# A nanobody against Chryseobacterium glutathione synthase

The surface this nanobody covers runs from a short helical stretch near the start of the target chain across neighboring strands and their loops, mixing hydrophobic side chains with asparagines and charged groups. The target is glutathione synthase from Chryseobacterium, possibly just one domain of it. All structures here are models, so every effect on binding is a prediction, not a measurement.

Target sequence: MLNRNFTKAEFILNNENQYQLEFSIKEIGQGSNLTVERKNENGEYETIQAMITRLNDQIFIKWSEPFDGRLIFEK

Starting nanobody (VHH): QVQLQESGGGLVQAGGSLRLSCAAAGRTSSIYGMGWFRQAPGKEREFVGTMNFRGGRTYYADSVKGRFIISRDNAKNTVYLQMNSLKPEDTAVYYCAAFAKTSDGERYRRYWGQGTQVTVSS

Predicted structure:
């Protein structure tokens, strides 16, 4: 299992009042085994059920607010 | 494309206030929100807050919530960051960001300003 850390600052506000990250399949694979974890106030990671969508070679992670976290994935 | 220019930075005493402005120019019709980020020397760029122009919803980082207020000039693509009760740890270069939708469905772009320095002395 691989991981990719991200911060609140990497999120982009979309026109549906959600915050999204964009990753290529070259970076994280096809996304069939993707887990999204949010870092809580104590520095611990929790799994969340973020919305995951695809367009072409891109995978989008969407949430109601930006957060520090990581992706857990397999290529 | 979209150009952003921050202004209003400067030196201020701890406990003081400062108001930053960010004016958008260029292809502004595609902008649906704007926000503020900051970067202190040797640190990563930090999220401060955003405003969605549809409905005016704001969201703030916990470190500034209750002290910083984002507002918008309703007639223009201009946003402000009112910074109250400033602390030395608020010292940073403050960057404005604009969020625009591309024509590619779910793709979005973020435009950055050049930054304005805010220094809070104790």
């Amino acid at each position: 299992m691989l991981n990719r850390n991200f911060t609140k600052a990497e999120f982009i506000l979309n026109n549906e009042n959600q915050y999204q990250l964009e990753f290529s399949i070259k970076e994280i694979g096809q996304g069939s085994n993707l887990t999204v974890e949010r870092k809580n106030e104590n520095g611990e990671y929790e799994t969340i059920q973020a919305m995951i969508t695809r367009l072409n070679d891109q995978i989008f992670i969407k949430w109601s607010e930006p957060f520090d976290g990581r992706l857990i994935f397999e290529k | 494309q979209v150009q952003l220019q921050e202004s209003g930075g400067g030196l201020v005493q701890a406990g003081g206030s400062l108001r930053l402005s960010c004016a958008a120019a260029g292809r502004t019709s595609s902008i649906y929100g704007m926000g503020w980020f900051r970067q202190a020397p040797g640190k990563e760029r930090e999220f401060v807050g955003t405003m969605n122009f549809r409905g005016g919803r704001t969201y703030y980082a916990d470190s500034v919530k209750g002290r910083f207020i984002i507002s918008r000039d309703n007639a223009k693509n201009t946003v402000y960051l009112q910074m109250n009760s400033l602390k030395p740890e608020d010292t940073a270069v403050y960057y404005c960001a604009a969020f625009a939708k591309t024509s590619d469905g779910e793709r979005y772009r973020r435009y950055w300003g050049q930054g304005t320095q805010v220094t809070v002395s104790s």

Numbering is sequential along each chain and follows no antibody scheme. Each round makes one or two replacements in the parent sequence, meaning the best design so far, and is judged against it.

## Contacts with target E22 and N17

Round 1 makes R107K in CDR3, where the arginine forms a salt bridge with target E22 and lies against target Q58 and F60. The calculation strongly disfavors it, and the variant cannot be placed reliably on the target. Lysine keeps the charge, so the position probably also depends on the reach or the flat, hydrogen-bonding guanidinium group of arginine.

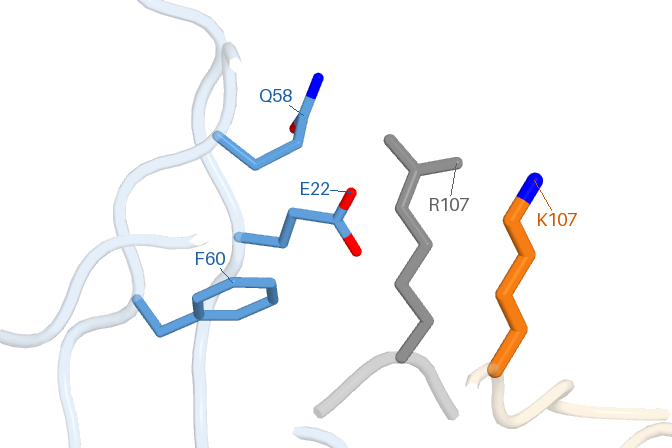
R107K, laid onto the parent's pose near target E22, Q58 and F60, with the old side chain gray, the new one orange and target residues blue. Here and below, any dashes link polar atoms that lie close in one sampled model; the text follows the consensus of the predictions, so the two can differ.

Round 2 tries N52S in CDR2, replacing an asparagine that touches target N17 and hydrogen bonds to it. This is favored by the calculation and enters the parent sequence. Serine keeps the hydrogen bond with less bulk. Binder R54 gains hydrogen bonds to target N17 and the backbone of target N15, while binder R57 loses its contact with N17. The smaller residue may let CDR2 settle better against this target loop.

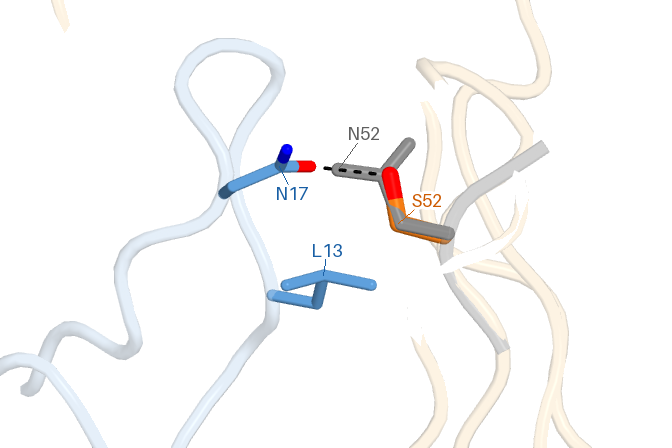
N52S beside target L13 and N17.

## The loops around target I12 to N15

Round 3 combines Y32R in CDR1 with F99W in CDR3. The tyrosine rests against target N15, and the phenylalanine against target I12 and L13. The pair is heavily disfavored, and no dependable pose emerges. A long cation and a larger ring may crowd this stretch, but their effects cannot be separated.

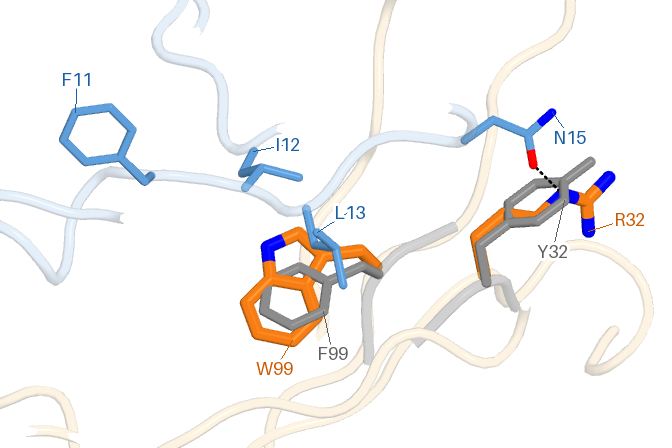
F99W and Y32R with target F11, I12, L13 and N15.

In round 4, K101Y replaces a CDR3 lysine that only grazes target N15. The calculation disfavors it by a wide margin and finds no convincing placement. So light a contact does not explain the loss; the ring might disturb the shape of CDR3.

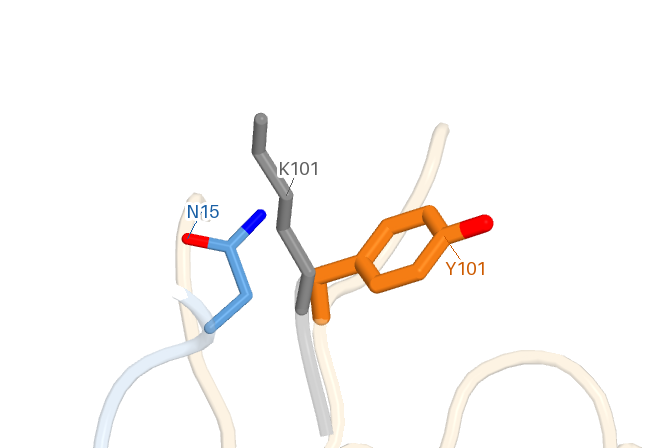
K101Y, laid onto the parent's pose near target N15.

Round 5 pairs Y32N with Y59F. Binder Y32 touches target N15, and Y59 in CDR2 lies against target E65 and P66. Together they are favored, and both are carried forward. Binder N32 now meets target L13, N14 and N15, while F59 keeps the old contacts and adds target Y19. Binder R57 gains a hydrogen bond to the backbone of target N17 and S52 reaches target L13, although binder E106 loses several contacts. A compact amide may follow the strand more closely, and a ring without a hydroxyl may fit better beside Y19, but neither replacement can be credited alone.

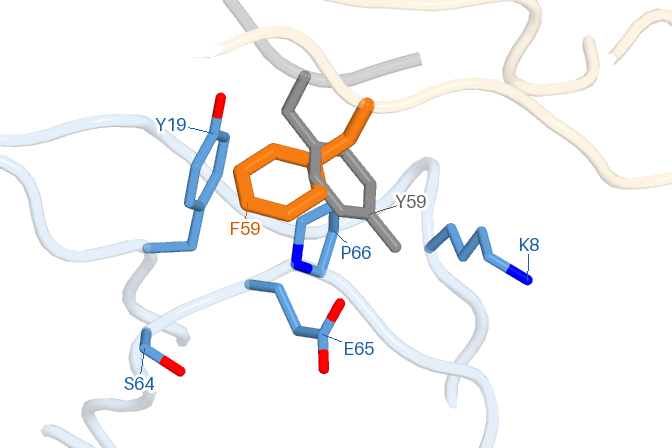
Y59F among target K8, Y19, S64, E65 and P66.

Round 6 introduces S52F and F99Y. Both old residues touch target L13, and F99 also touches target I12. The result is strongly disfavored by the calculation. The binder shifts, with F52 against target I12, L13 and Y19, and Y99 retaining only I12. Binder N32 loses target N14 and N15, and framework F47 loses target P66. The added bulk plausibly pushes the binder out of position, though either replacement could be responsible.

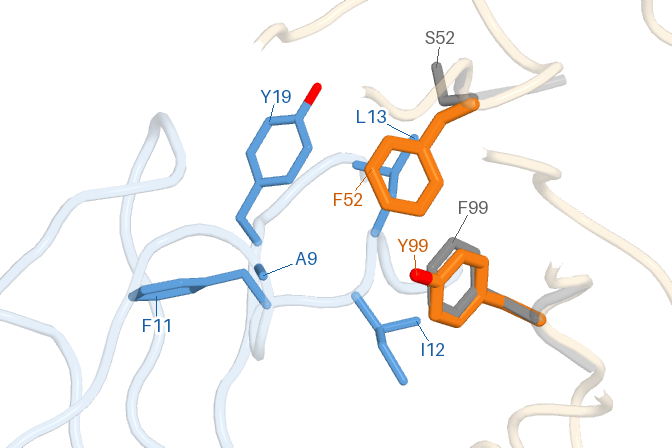
S52F and F99Y with target A9, F11, I12, L13 and Y19, the old binder laid onto the new pose.

Round 7 makes Y108S and R110F in CDR3. Binder Y108 lies along target N14 and N15, hydrogen bonding to the latter, while R110 hydrogen bonds to the backbone of target A9 and F11 and touches target I12. The calculation comes down heavily against the pair, leaving its pose uncertain. Serine lacks the tyrosine's reach and phenylalanine has no side-chain donor, so either or both could remove an anchor.

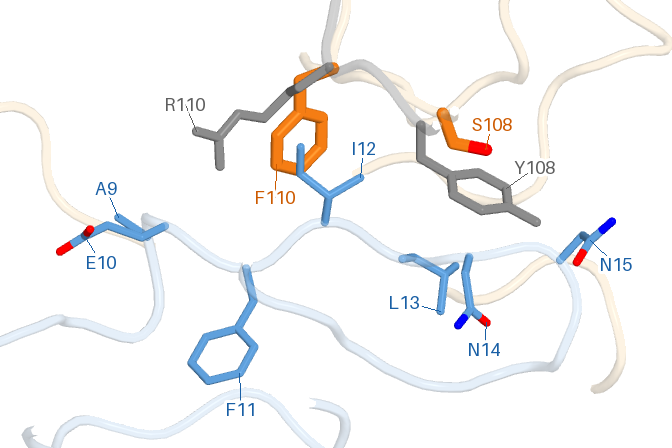
R110F and Y108S, laid onto the parent's pose along target A9 through N15.

## The target backbone from A9 to L13

Round 8 tests R110K, again replacing the arginine that meets target I12 and the backbone of target A9 and F11. It is neither favored nor disfavored, and the parent sequence stays. Lysine reproduces those contacts, with some rearrangement around target N15. A long, positive donor of either kind seems able to serve the backbone carbonyls here.

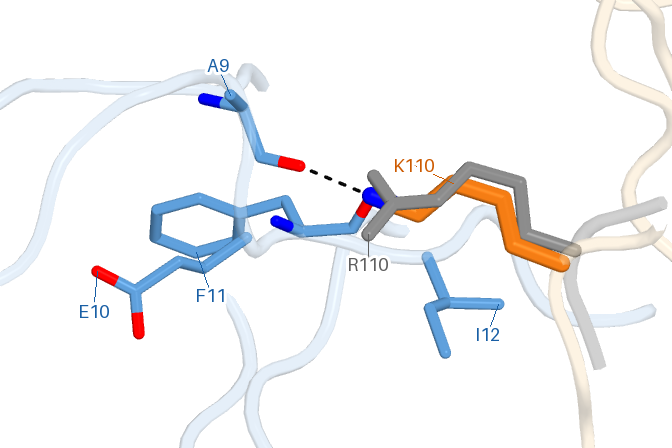
R110K beside target A9, E10, F11 and I12.

Round 9 makes F99D, exchanging the ring that lies against target I12 and L13 for a short acid. The calculation favors it, and D99 joins the parent sequence. Aspartate still touches both residues and adds a hydrogen bond to the backbone of target L13. Binder N32 also bonds to that backbone, and R57 gains a bond to target N17, while binder T50 loses its bond to target Y19 and F47 its contact with target P66. The likely lesson is that a strand with hydrophobic side chains can still offer a polar edge, where a carboxylate can accept a hydrogen bond from a backbone NH.

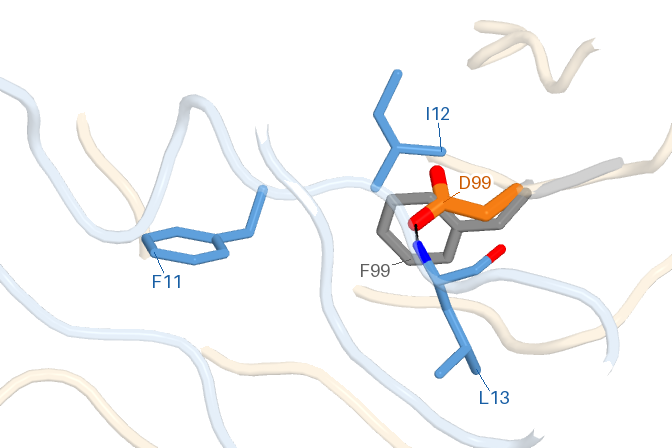
F99D beside target F11, I12 and L13.

Round 10 repeats R110K with D99 present, the arginine still engaging target A9, F11 and I12. The calculation is again indifferent, so arginine remains. Lysine keeps I12 and the bond to the F11 backbone but misses A9, suggesting that this particular bond is dispensable.

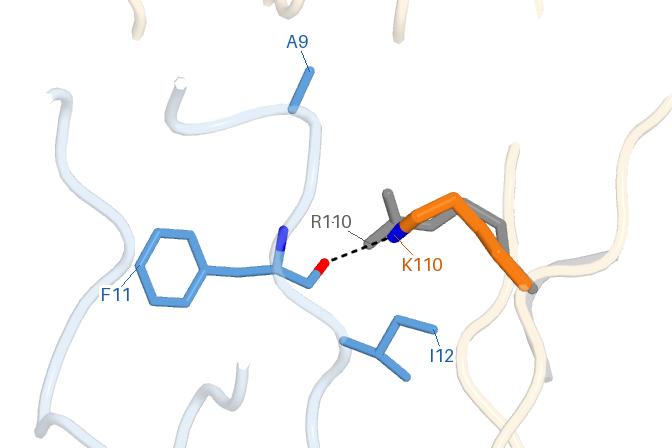
R110K with target A9, F11 and I12.

## CDR2 and its neighbors along target L13 to Y19

Round 11 combines R54K and D99S. Binder R54 lies against target E16 and N17, bonding to the backbone of E16 and, through its own backbone, to N17. Binder D99 touches target I12 and L13 and bonds to the L13 backbone. This combination is disfavored. Lysine retains only the bond to N17, and serine only the contact with I12. Losing the bond to L13 is a plausible cause, although the two replacements are confounded.

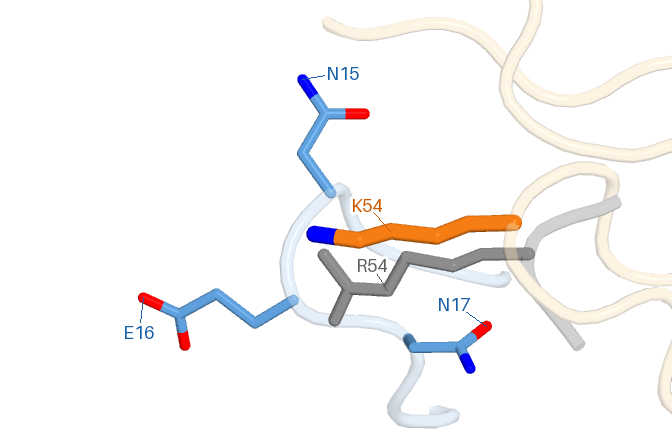
R54K near target N15, E16 and N17.

In round 12, G33A in CDR1 accompanies S52T. The glycine only brushes target L13, and the serine rests against it. The calculation disfavors the pair. Both new residues touch L13, and T52 also reaches target Y19, but binder D99 loses its packing with L13, N32 loses target N14, and R57 loses a bond to target N17. The extra methyl groups may displace useful neighbors in a tight space.

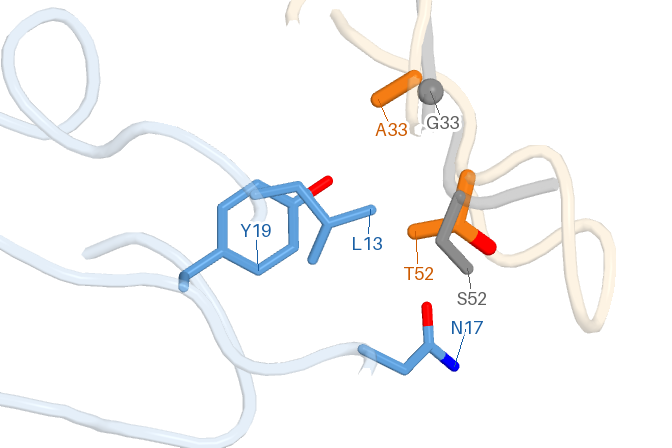
S52T and G33A near target L13, N17 and Y19.

Round 13 tries R54F, removing the arginine that lies along target E16 and N17 and hydrogen bonds to both. The calculation shows no clear preference, and the parent sequence is kept. The ring lies against target N15 and N17, and binder S52 gains a bond to N17 as R57 loses its own. Packing may compensate for polar contacts here. This tolerance also hints, without proving it, that D99S was the costlier replacement in round 11.

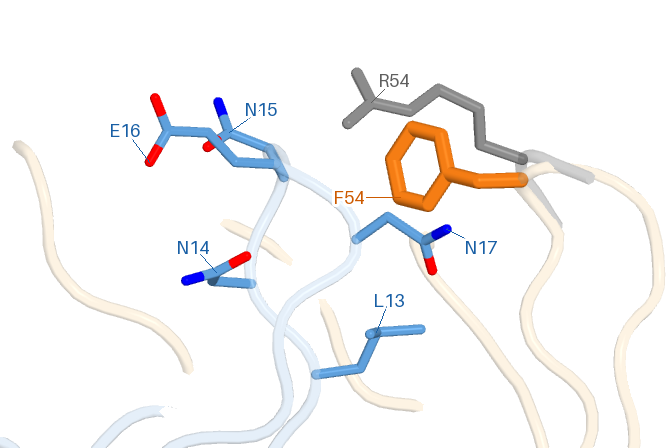
R54F along target L13 through N17.

Round 14 makes F59D, where the ring contacts target Y19, E65 and P66. It is sharply disfavored by the calculation. Aspartate touches and hydrogen bonds to Y19 but loses E65 and P66, and binder N32 loses target L13. The new bond apparently cannot replace the ring's broad contact, and the negative charge may be repelled by E65.

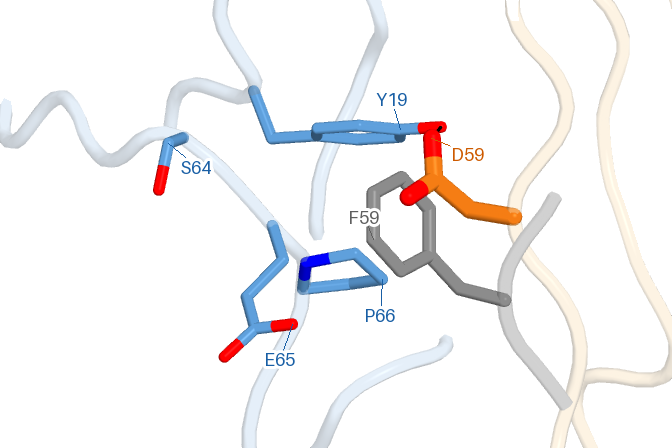
F59D with target Y19, S64, E65 and P66.

## CDR3 at the margins of the site

Round 15 introduces E106L, at a CDR3 glutamate that by now only skims target L55. The calculation rates it about level with the parent sequence, which is retained. Leucine makes no consistent target contact, so this position probably contributes little in the present pose.

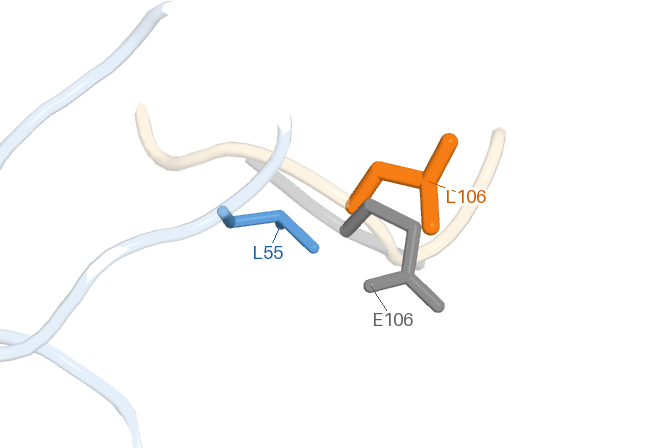
E106L near target L55.

Round 16 makes R110P, replacing the arginine that touches target I12 and bonds to the backbone of target A9 and F11. The variant is strongly disfavored and has no trustworthy pose. Proline cannot donate hydrogen bonds and may also distort the base of CDR3, which fits the tolerance of lysine and the poor result of the variant containing phenylalanine there.

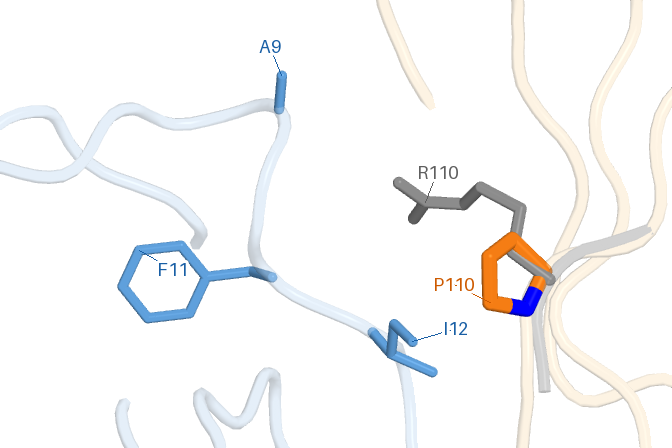
R110P, laid onto the parent's pose near target A9, F11 and I12.

## The interface as a whole

The best design comes from round 9 and carries Y32N, N52S, Y59F and F99D. The calculation favors it strongly over the starting nanobody and models its interface with confidence.

Final sequence: QVQLQESGGGLVQAGGSLRLSCAAAGRTSSINGMGWFRQAPGKEREFVGTMSFRGGRTFYADSVKGRFIISRDNAKNTVYLQMNSLKPEDTAVYYCAADAKTSDGERYRRYWGQGTQVTVSS

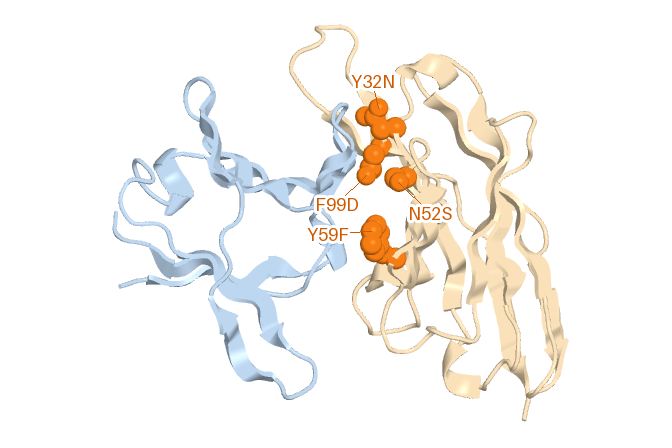
The final complex, with the target pale blue, the binder pale orange and side chains that differ from the start as orange spheres.

The predictions favor compact, polar binder residues along target I12 to N15: aspartate at 99 and asparagine at 32 to bond with the L13 backbone, with serine at 52 and glycine at 33 leaving room. They also favor an aromatic ring at binder 59 against target Y19, E65 and P66, arginine at 107 for target E22, and arginine or lysine at 110 for the target backbone around F11. Binder Y108 and K101 are best kept beside target N15, though Y108 is only tested in a pair. Framework contacts with target K8 and A9, including a salt bridge from binder D62, remain untested, while binder positions 54 and 106 each tolerate a hydrophobic replacement.

The predictions argue against lysine at 107, tyrosine at 101, aspartate at 59 and proline at 110. On the evidence of paired replacements, they also discourage added bulk around target L13, even when it creates new contacts.